# Side-chain choices in a nanobody against an Asgard Sm domain-containing protein

The target is an Sm domain-containing protein from the Asgard group.

Target sequence: MNYQMAAYNSQPINRLRKAHNNFIGIKLKDNREYRGYLDAQDQHMNIVLRNAMEFYKGEKIAAYGKVFIRGNNIVWIQIDLTAEK

Starting nanobody, numbered sequentially along the chain: EVQLVESGGRLVRTGGSLRLSCAASGRTYGIVIAGWFRQAPGKEREVVAAIYWDDDDTWHADFVKGRFTISRDNAKNTVYLQMNSLKPEDTAVYYCAALFFDIVLGELLQYWGQGTQVTVSS

Predicted starting complex, target first:
């Protein structure tokens, strides 16, 4: 099997996305979501967001200057989010 | 560098079952969370289930609760999605994804597979 054929049928497509000083979304295990600018992070995925908005079931329910989120509560981080959302 | 390869998507009847696999290779020790996502035509990609790499703690979206189960085999670096009681609305391309923390760069990164098609017929 040539390398190109193996890559097509079984290749992982690495769609590397970086969370620069960008607007990100964080989904938590209790289905709450936060959207804000990534201010700080560590290797345990503890995260500080600034200018954060809290969402539940798609509706904005609060806003914060800064929010600390413990990594063990995170389901996923969306790093390609635009600020208008 | 992490590579993710999905397999197992196929045509199944309503009420049927299917097991998806995602083989992870490369620097898998940096993975923090792995997950399954799906995207139906014309819809946004949505998280289906997620699993923590270190302690195998899991999470499932409400729309699959009781029907889908995420798991992994640590020895094979493989993540699974067991899909039971399938419905036509489960028809989508299913993607495996991983959140990776690169300690050298101090950055949070994402890796995605190419997707596997699941089609559920009436």
């Amino acid at each position: 099997m040539n390398y190109q054929m193996a890559a097509y049928n079984s290749q992982p497509i690495n769609r590397l996305r970086k969370a620069h000083n960008n607007f990100i979304g964080i989904k938590l295990k209790d289905n709450r979501e936060y959207r804000g600018y990534l201010d700080a992070q560590d290797q345990h995925m503890n995260i500080v967001l600034r200018n954060a908005m809290e969402f539940y079931k798609g509706e904005k329910i609060a806003a914060y200057g800064k929010v600390f989120i413990r990594g063990n509560n995170i389901v996923w981080i969306q790093i390609d989010l635009t600020a208008e959302k | 560098e992490v590579q993710l390869v999905e397999s197992g998507g196929r045509l199944v009847r309503t009420g049927g079952s299917l097991r998806l696999s995602c083989a992870a290779s490369g620097r898998t020790y940096g993975i923090v969370i792995a997950g399954w996502f799906r995207q139906a035509p014309g819809k946004e990609r949505e998280v289906v289930a997620a699993i923590y790499w270190d302690d195998d703690d899991t999470w499932h979206a409400d729309f699959v609760k009781g029907r889908f189960t995420i798991s992994r085999d640590n020895a094979k670096n493989t993540v699974y999605l067991q899909m039971n009681s399938l419905k036509p609305e489960d028809t989508a391309v299913y993607y495996c994804a991983a959140l990776f923390f690169d300690i050298v760069l101090g950055e949070l990164l994402q890796y995605w597979g190419q997707g596997t098609q699941v089609t559920v017929s009436s």

All structures and changes in binding described here come from computation, and none has been measured.

## CDR2 near target Lys29 and Val75

If the binder undergoes A50Y, its complex with the target is predicted to form far less readily. Binder Ala50 only grazes target Val75, and the tyrosine variant cannot be placed reliably on the target. A light contact need not mean spare room, and the ring may simply be too large.

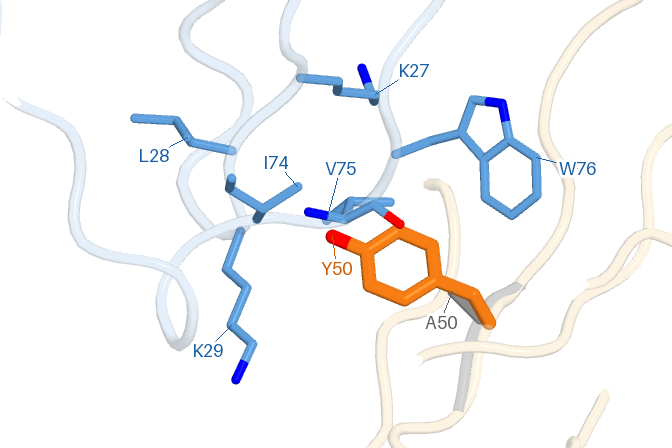
A50Y laid onto the earlier pose near target Lys29, Val75 and Trp76, with the old side chain gray, the new one orange and target residues blue. These views use one predicted model apiece and draw its polar contacts as dashes; some don't hold up in repeat predictions, and the text doesn't count them.

With the parent sequence (the best so far, here still the start) as the baseline, W59Q lowers predicted affinity. Binder Trp59 lies against target Lys27, Lys29 and Val75 and hydrogen-bonds to the Lys29 backbone. The variant's pose is uncertain, but glutamine plausibly lacks the broad face that suits the hydrocarbon stems of lysines.

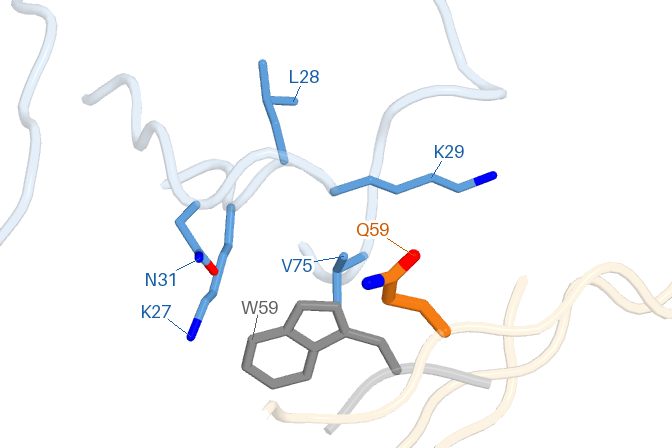
W59Q beside target Lys27, Lys29 and Val75.

The computed consequence of W59V is weakened binding. Again no dependable pose emerges. Valine is hydrophobic but short, and its side chain cannot donate a hydrogen bond, so hydrophobicity alone seems insufficient. Trp59 stays.

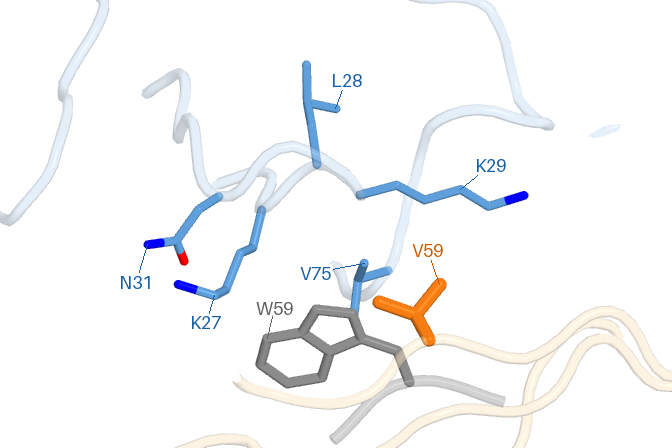
W59V beside target Lys27, Lys29 and Val75.

Modelling Y52W suggests essentially unchanged binding. Binder Tyr52 touches target Lys29 and Asn72 and hydrogen-bonds to the backbone of Gly71, Asn72 and Ile74. Tryptophan keeps only the Ile74 bond and rests against Gly71 and Ile74. The exchange appears even, and the parent sequence keeps tyrosine.

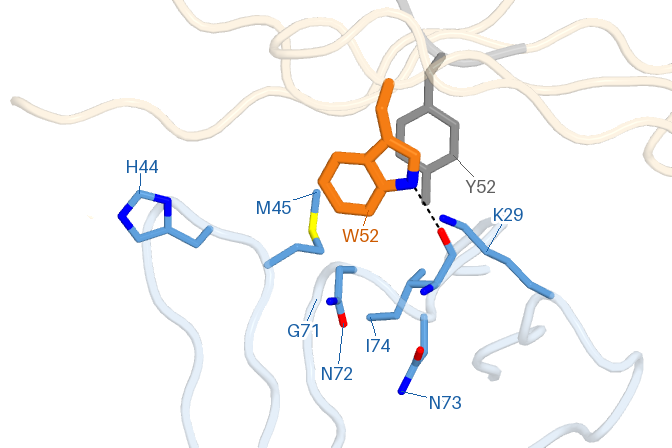
Y52W among target Lys29, Gly71, Asn72 and Ile74.

## CDR1 near target Trp76

If the binder takes on G35D, the complex is expected to form less readily. Binder Gly35 makes only marginal contact with target Trp76, and the variant has no trustworthy pose. One possible cost is forcing a charged group, which prefers water, into a tight space beside an aromatic ring.

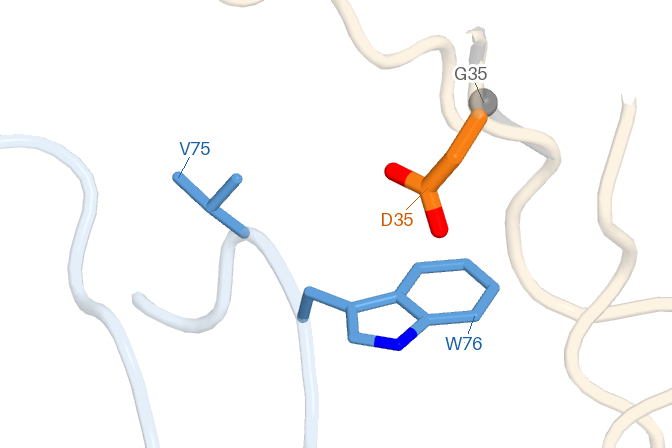
G35D laid onto the earlier pose, with target Val75 and Trp76.

Relative to the parent sequence, I33W sharply lowers predicted affinity. Binder Ile33 nestles against a hydrophobic patch formed by target Met45, Ile74 and Trp76. Tryptophan may be too bulky for it, although the variant's placement is too uncertain to show this. Neither CDR1 replacement is kept.

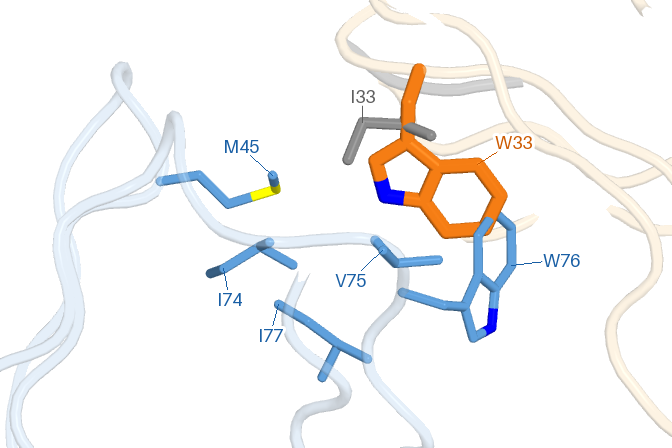
I33W laid onto the earlier pose, with target Met45, Ile74 and Trp76.

## CDR3 along target Trp76 to Ile79

The predicted consequence of Q110N is strengthened binding. Binder Gln110 contacts target Trp76 and Ile79 and hydrogen-bonds to the Ile77 backbone. Asparagine, one methylene shorter, keeps these interactions and adds hydrogen bonds to target Gln78 and the Ile79 backbone. The nanobody shifts, and its Phe101 leaves target Asp42 and Gln43, but the better-placed amide apparently outweighs that loss. Q110N enters the parent sequence.

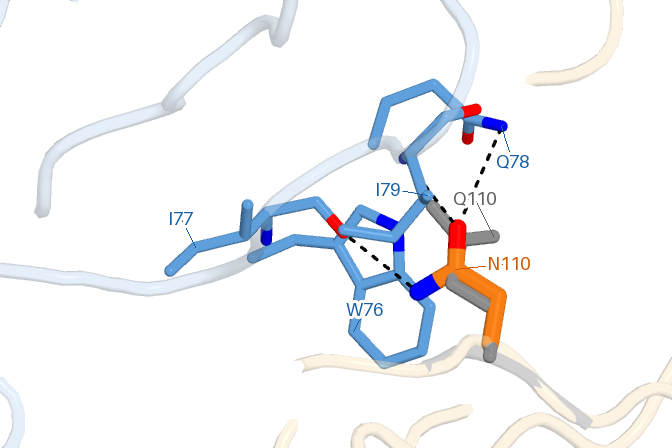
Q110N with target Trp76, Ile77, Gln78 and Ile79, the old binder laid onto the new pose.

Modelling L108T suggests poorer binding. In the new parent sequence, Leu108 leans on target Gln41 and Ile77. Threonine hydrogen-bonds to Gln41 but gives up that packing, and as the pose moves, binder Ile33 loses target Trp76. The polar bond probably does not repay the lost nonpolar contact, and the variant is set aside.

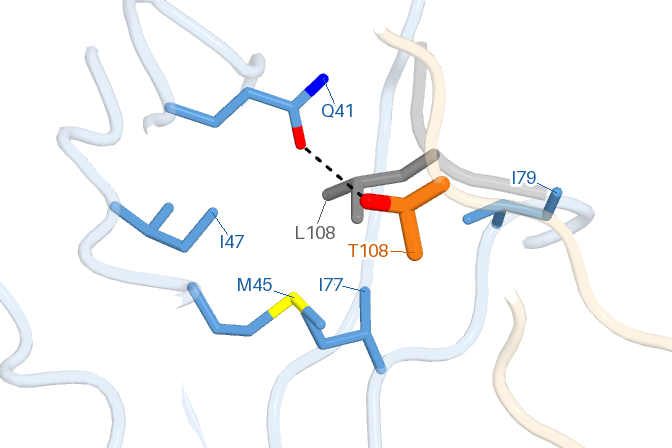
L108T near target Gln41, Met45 and Ile77.

## The CDRs around target Gly71, Trp76 and Lys29

If the binder undergoes Y52K, the complex is predicted to form more readily. Of tyrosine's hydrogen bonds to the target backbone, lysine keeps only the one to Gly71, and it gains contact with target Met45. It also brings its positive charge near target Lys29, while binder Ile33 and Val47 lose target Ile74 and Val75, respectively. The Met45 contact may help, but these changes do not readily explain the gain. Y52K is carried forward with Q110N.

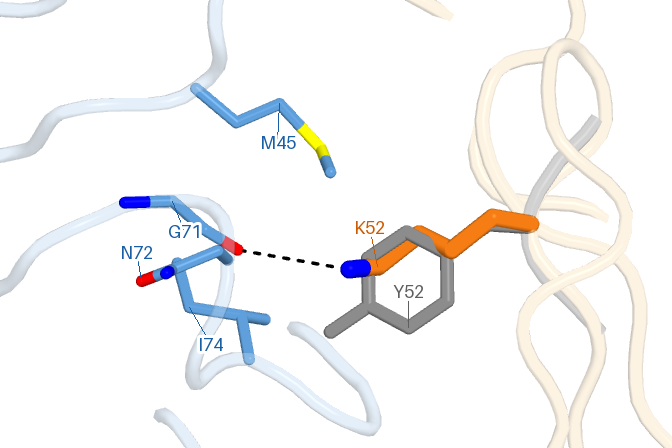
Y52K with target Met45, Gly71, Asn72 and Ile74, the old binder laid onto the new pose.

With this parent sequence as the baseline, I33Y greatly lowers computed affinity. Binder Ile33 sits against target Met45 and Trp76. Tyrosine keeps Trp76, trades Met45 for Ile74 and hydrogen-bonds to the target's Gly71 backbone. In the altered pose, binder Lys52 loses its own bond to Gly71 and binder Asn110 comes away from Trp76. As with tryptophan, a large ring seems to disturb the fit, so Ile33 remains.

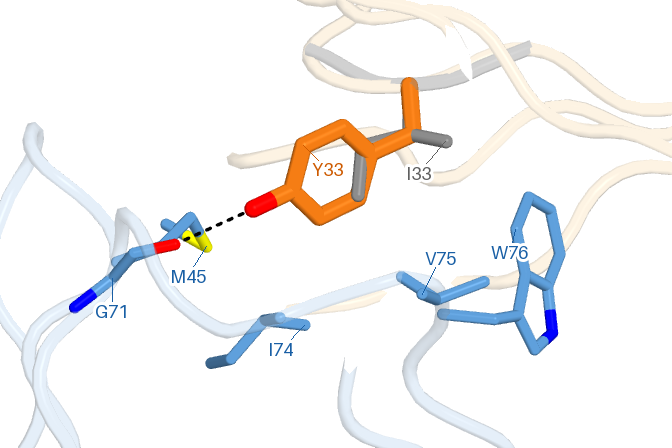
I33Y with target Met45, Gly71, Ile74 and Trp76, the old binder laid onto the new pose.

The expected consequence of A98M is preserved binding. At this CDR3 position, alanine and methionine alike only brush target Trp76. The pose adjusts and binder Lys52 gains a hydrogen bond to the target's Ile74 backbone, with no evident net benefit. The parent sequence retains Ala98.

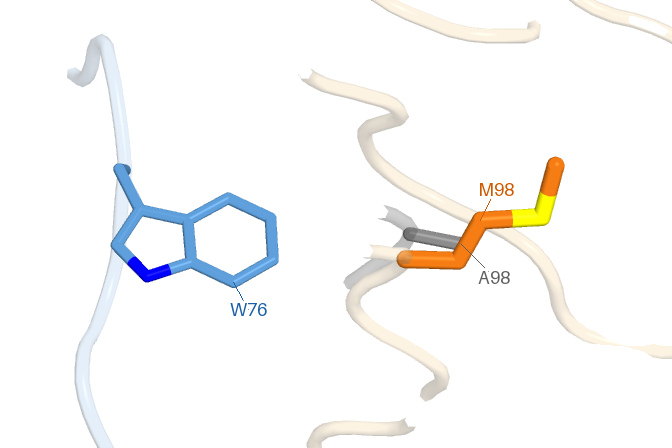
A98M next to target Trp76.

Modelling D57F suggests much poorer binding. Binder Asp57, in CDR2, forms a salt bridge with target Lys29. Phenylalanine can lie against that lysine but cannot balance its charge. The binder also moves, breaking the bond from its Trp59 to the Lys29 backbone and separating its Leu108 from target Ile77. The negative charge is probably important, perhaps more so with binder Lys52 nearby, and Asp57 is kept.

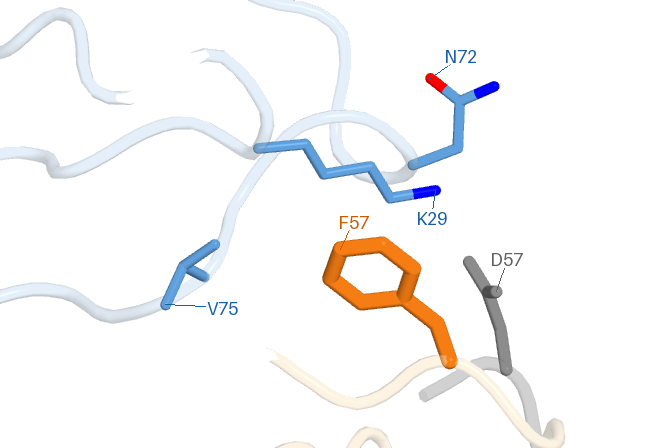
D57F near target Lys29, Asn72 and Val75.

## CDR3 at target Gln41 to Met45

If the binder takes on L108Y, the complex is expected to form more readily. Binder Leu108 at this stage touches target Gln41, Ile77 and Ile79. Tyrosine instead lies along target Gln41, Asp42, Gln43 and Met45, hydrogen-bonding to the backbone of Asp42, Gln43 and Met45. With the accompanying shift, binder Phe101 regains target Gln43 and binder Asn110 settles against target Gln78, while binder Val32 leaves Met45.

Threonine also offers a hydroxyl, so tyrosine's advantage likely lies in its reach and packing surface. L108Y joins the parent sequence.

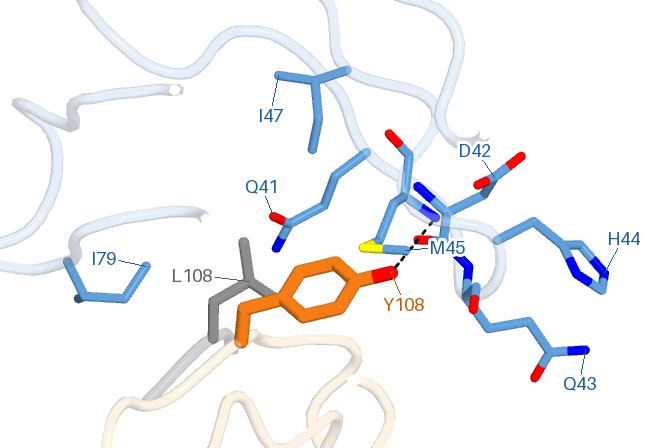
L108Y alongside target Gln41, Asp42, Gln43 and Met45.

## CDR2 and CDR3 against the target's loops

Against the updated parent sequence, W59Q lowers predicted affinity by a wide margin. Glutamine still touches target Lys29 and Val75, but lacks tryptophan's contact with Lys27 and its bond to the Lys29 backbone. As the pose changes, binder Leu99 and Asn110 lose their packing against target Met45 and Gln78, respectively. A new hydrogen bond from binder Asp62 to target Asn31 evidently fails to compensate, and Trp59 stays.

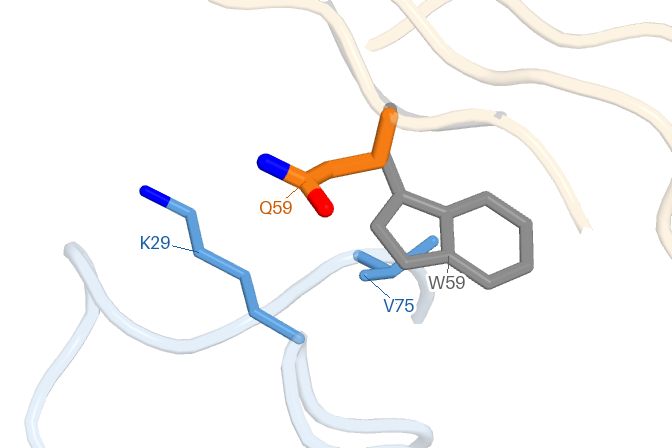
W59Q with target Lys29 and Val75, the old binder laid onto the new pose.

The computed consequence of F101Y is preserved binding. Either ring at this CDR3 position rests on target Asp42 and Gln43, and the added hydroxyl finds no apparent partner. The parent sequence keeps Phe101.

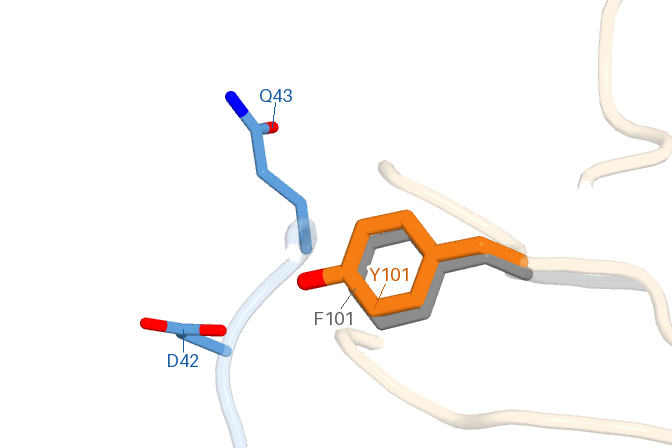
F101Y beside target Asp42 and Gln43.

Modelling K52R suggests about the same binding. Binder Lys52 now contacts target Met45, whereas arginine touches target Asn72 and hydrogen-bonds to the backbone of Gly71 and Ile74. Both put a positive charge near target Lys29. Binder Asp62 also gains a bond to target Asn31. Extra hydrogen bonds need not help, perhaps because they replace bonds to water, and Lys52 is retained.

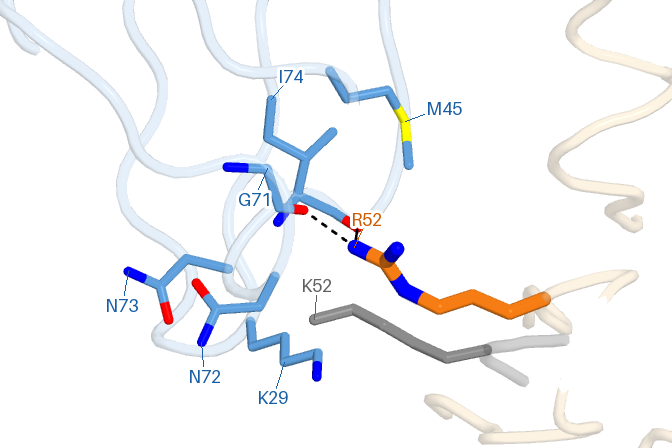
K52R among target Lys29, Met45, Gly71, Asn72 and Ile74.

## The whole interface

The best design of the series carries Y52K/L108Y/Q110N. It is predicted to bind far better than the start, and its interface is modelled with confidence.

Final sequence: EVQLVESGGRLVRTGGSLRLSCAASGRTYGIVIAGWFRQAPGKEREVVAAIKWDDDDTWHADFVKGRFTISRDNAKNTVYLQMNSLKPEDTAVYYCAALFFDIVLGEYLNYWGQGTQVTVSS

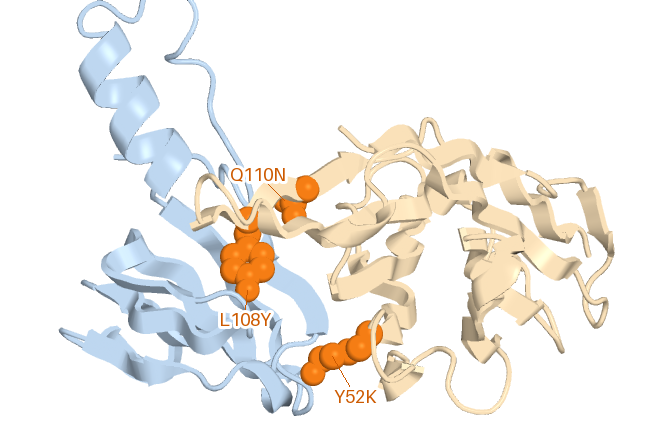
The whole final complex, with the target pale blue, the binder pale orange and the side chains of Y52K/L108Y/Q110N as orange spheres.

The predictions favor a hydrophobic center around target Trp76, supplied by binder Ile33, Phe37, Ala97 and Leu99, with Ile33 and Leu99 also covering target Met45. In CDR3 they favor side chains whose length lets them both pack and bond to the target backbone: tyrosine at 108 for the stretch from Gln41 to Met45, and asparagine at 110 for Ile77 to Ile79. Phenylalanine and tyrosine serve about equally at binder position 101.

Around target Lys29, the preferred binder residues are a broad tryptophan at 59 and a negatively charged aspartate at 57. At binder position 52, lysine outranks tyrosine and arginine does about as well as lysine, for reasons the contacts leave unclear.

The predictions argue against large aromatics at binder positions 33 and 50, aspartate at 35, a short polar residue at 108, smaller side chains at 59, and trading the salt bridge at 57 for a hydrophobic contact.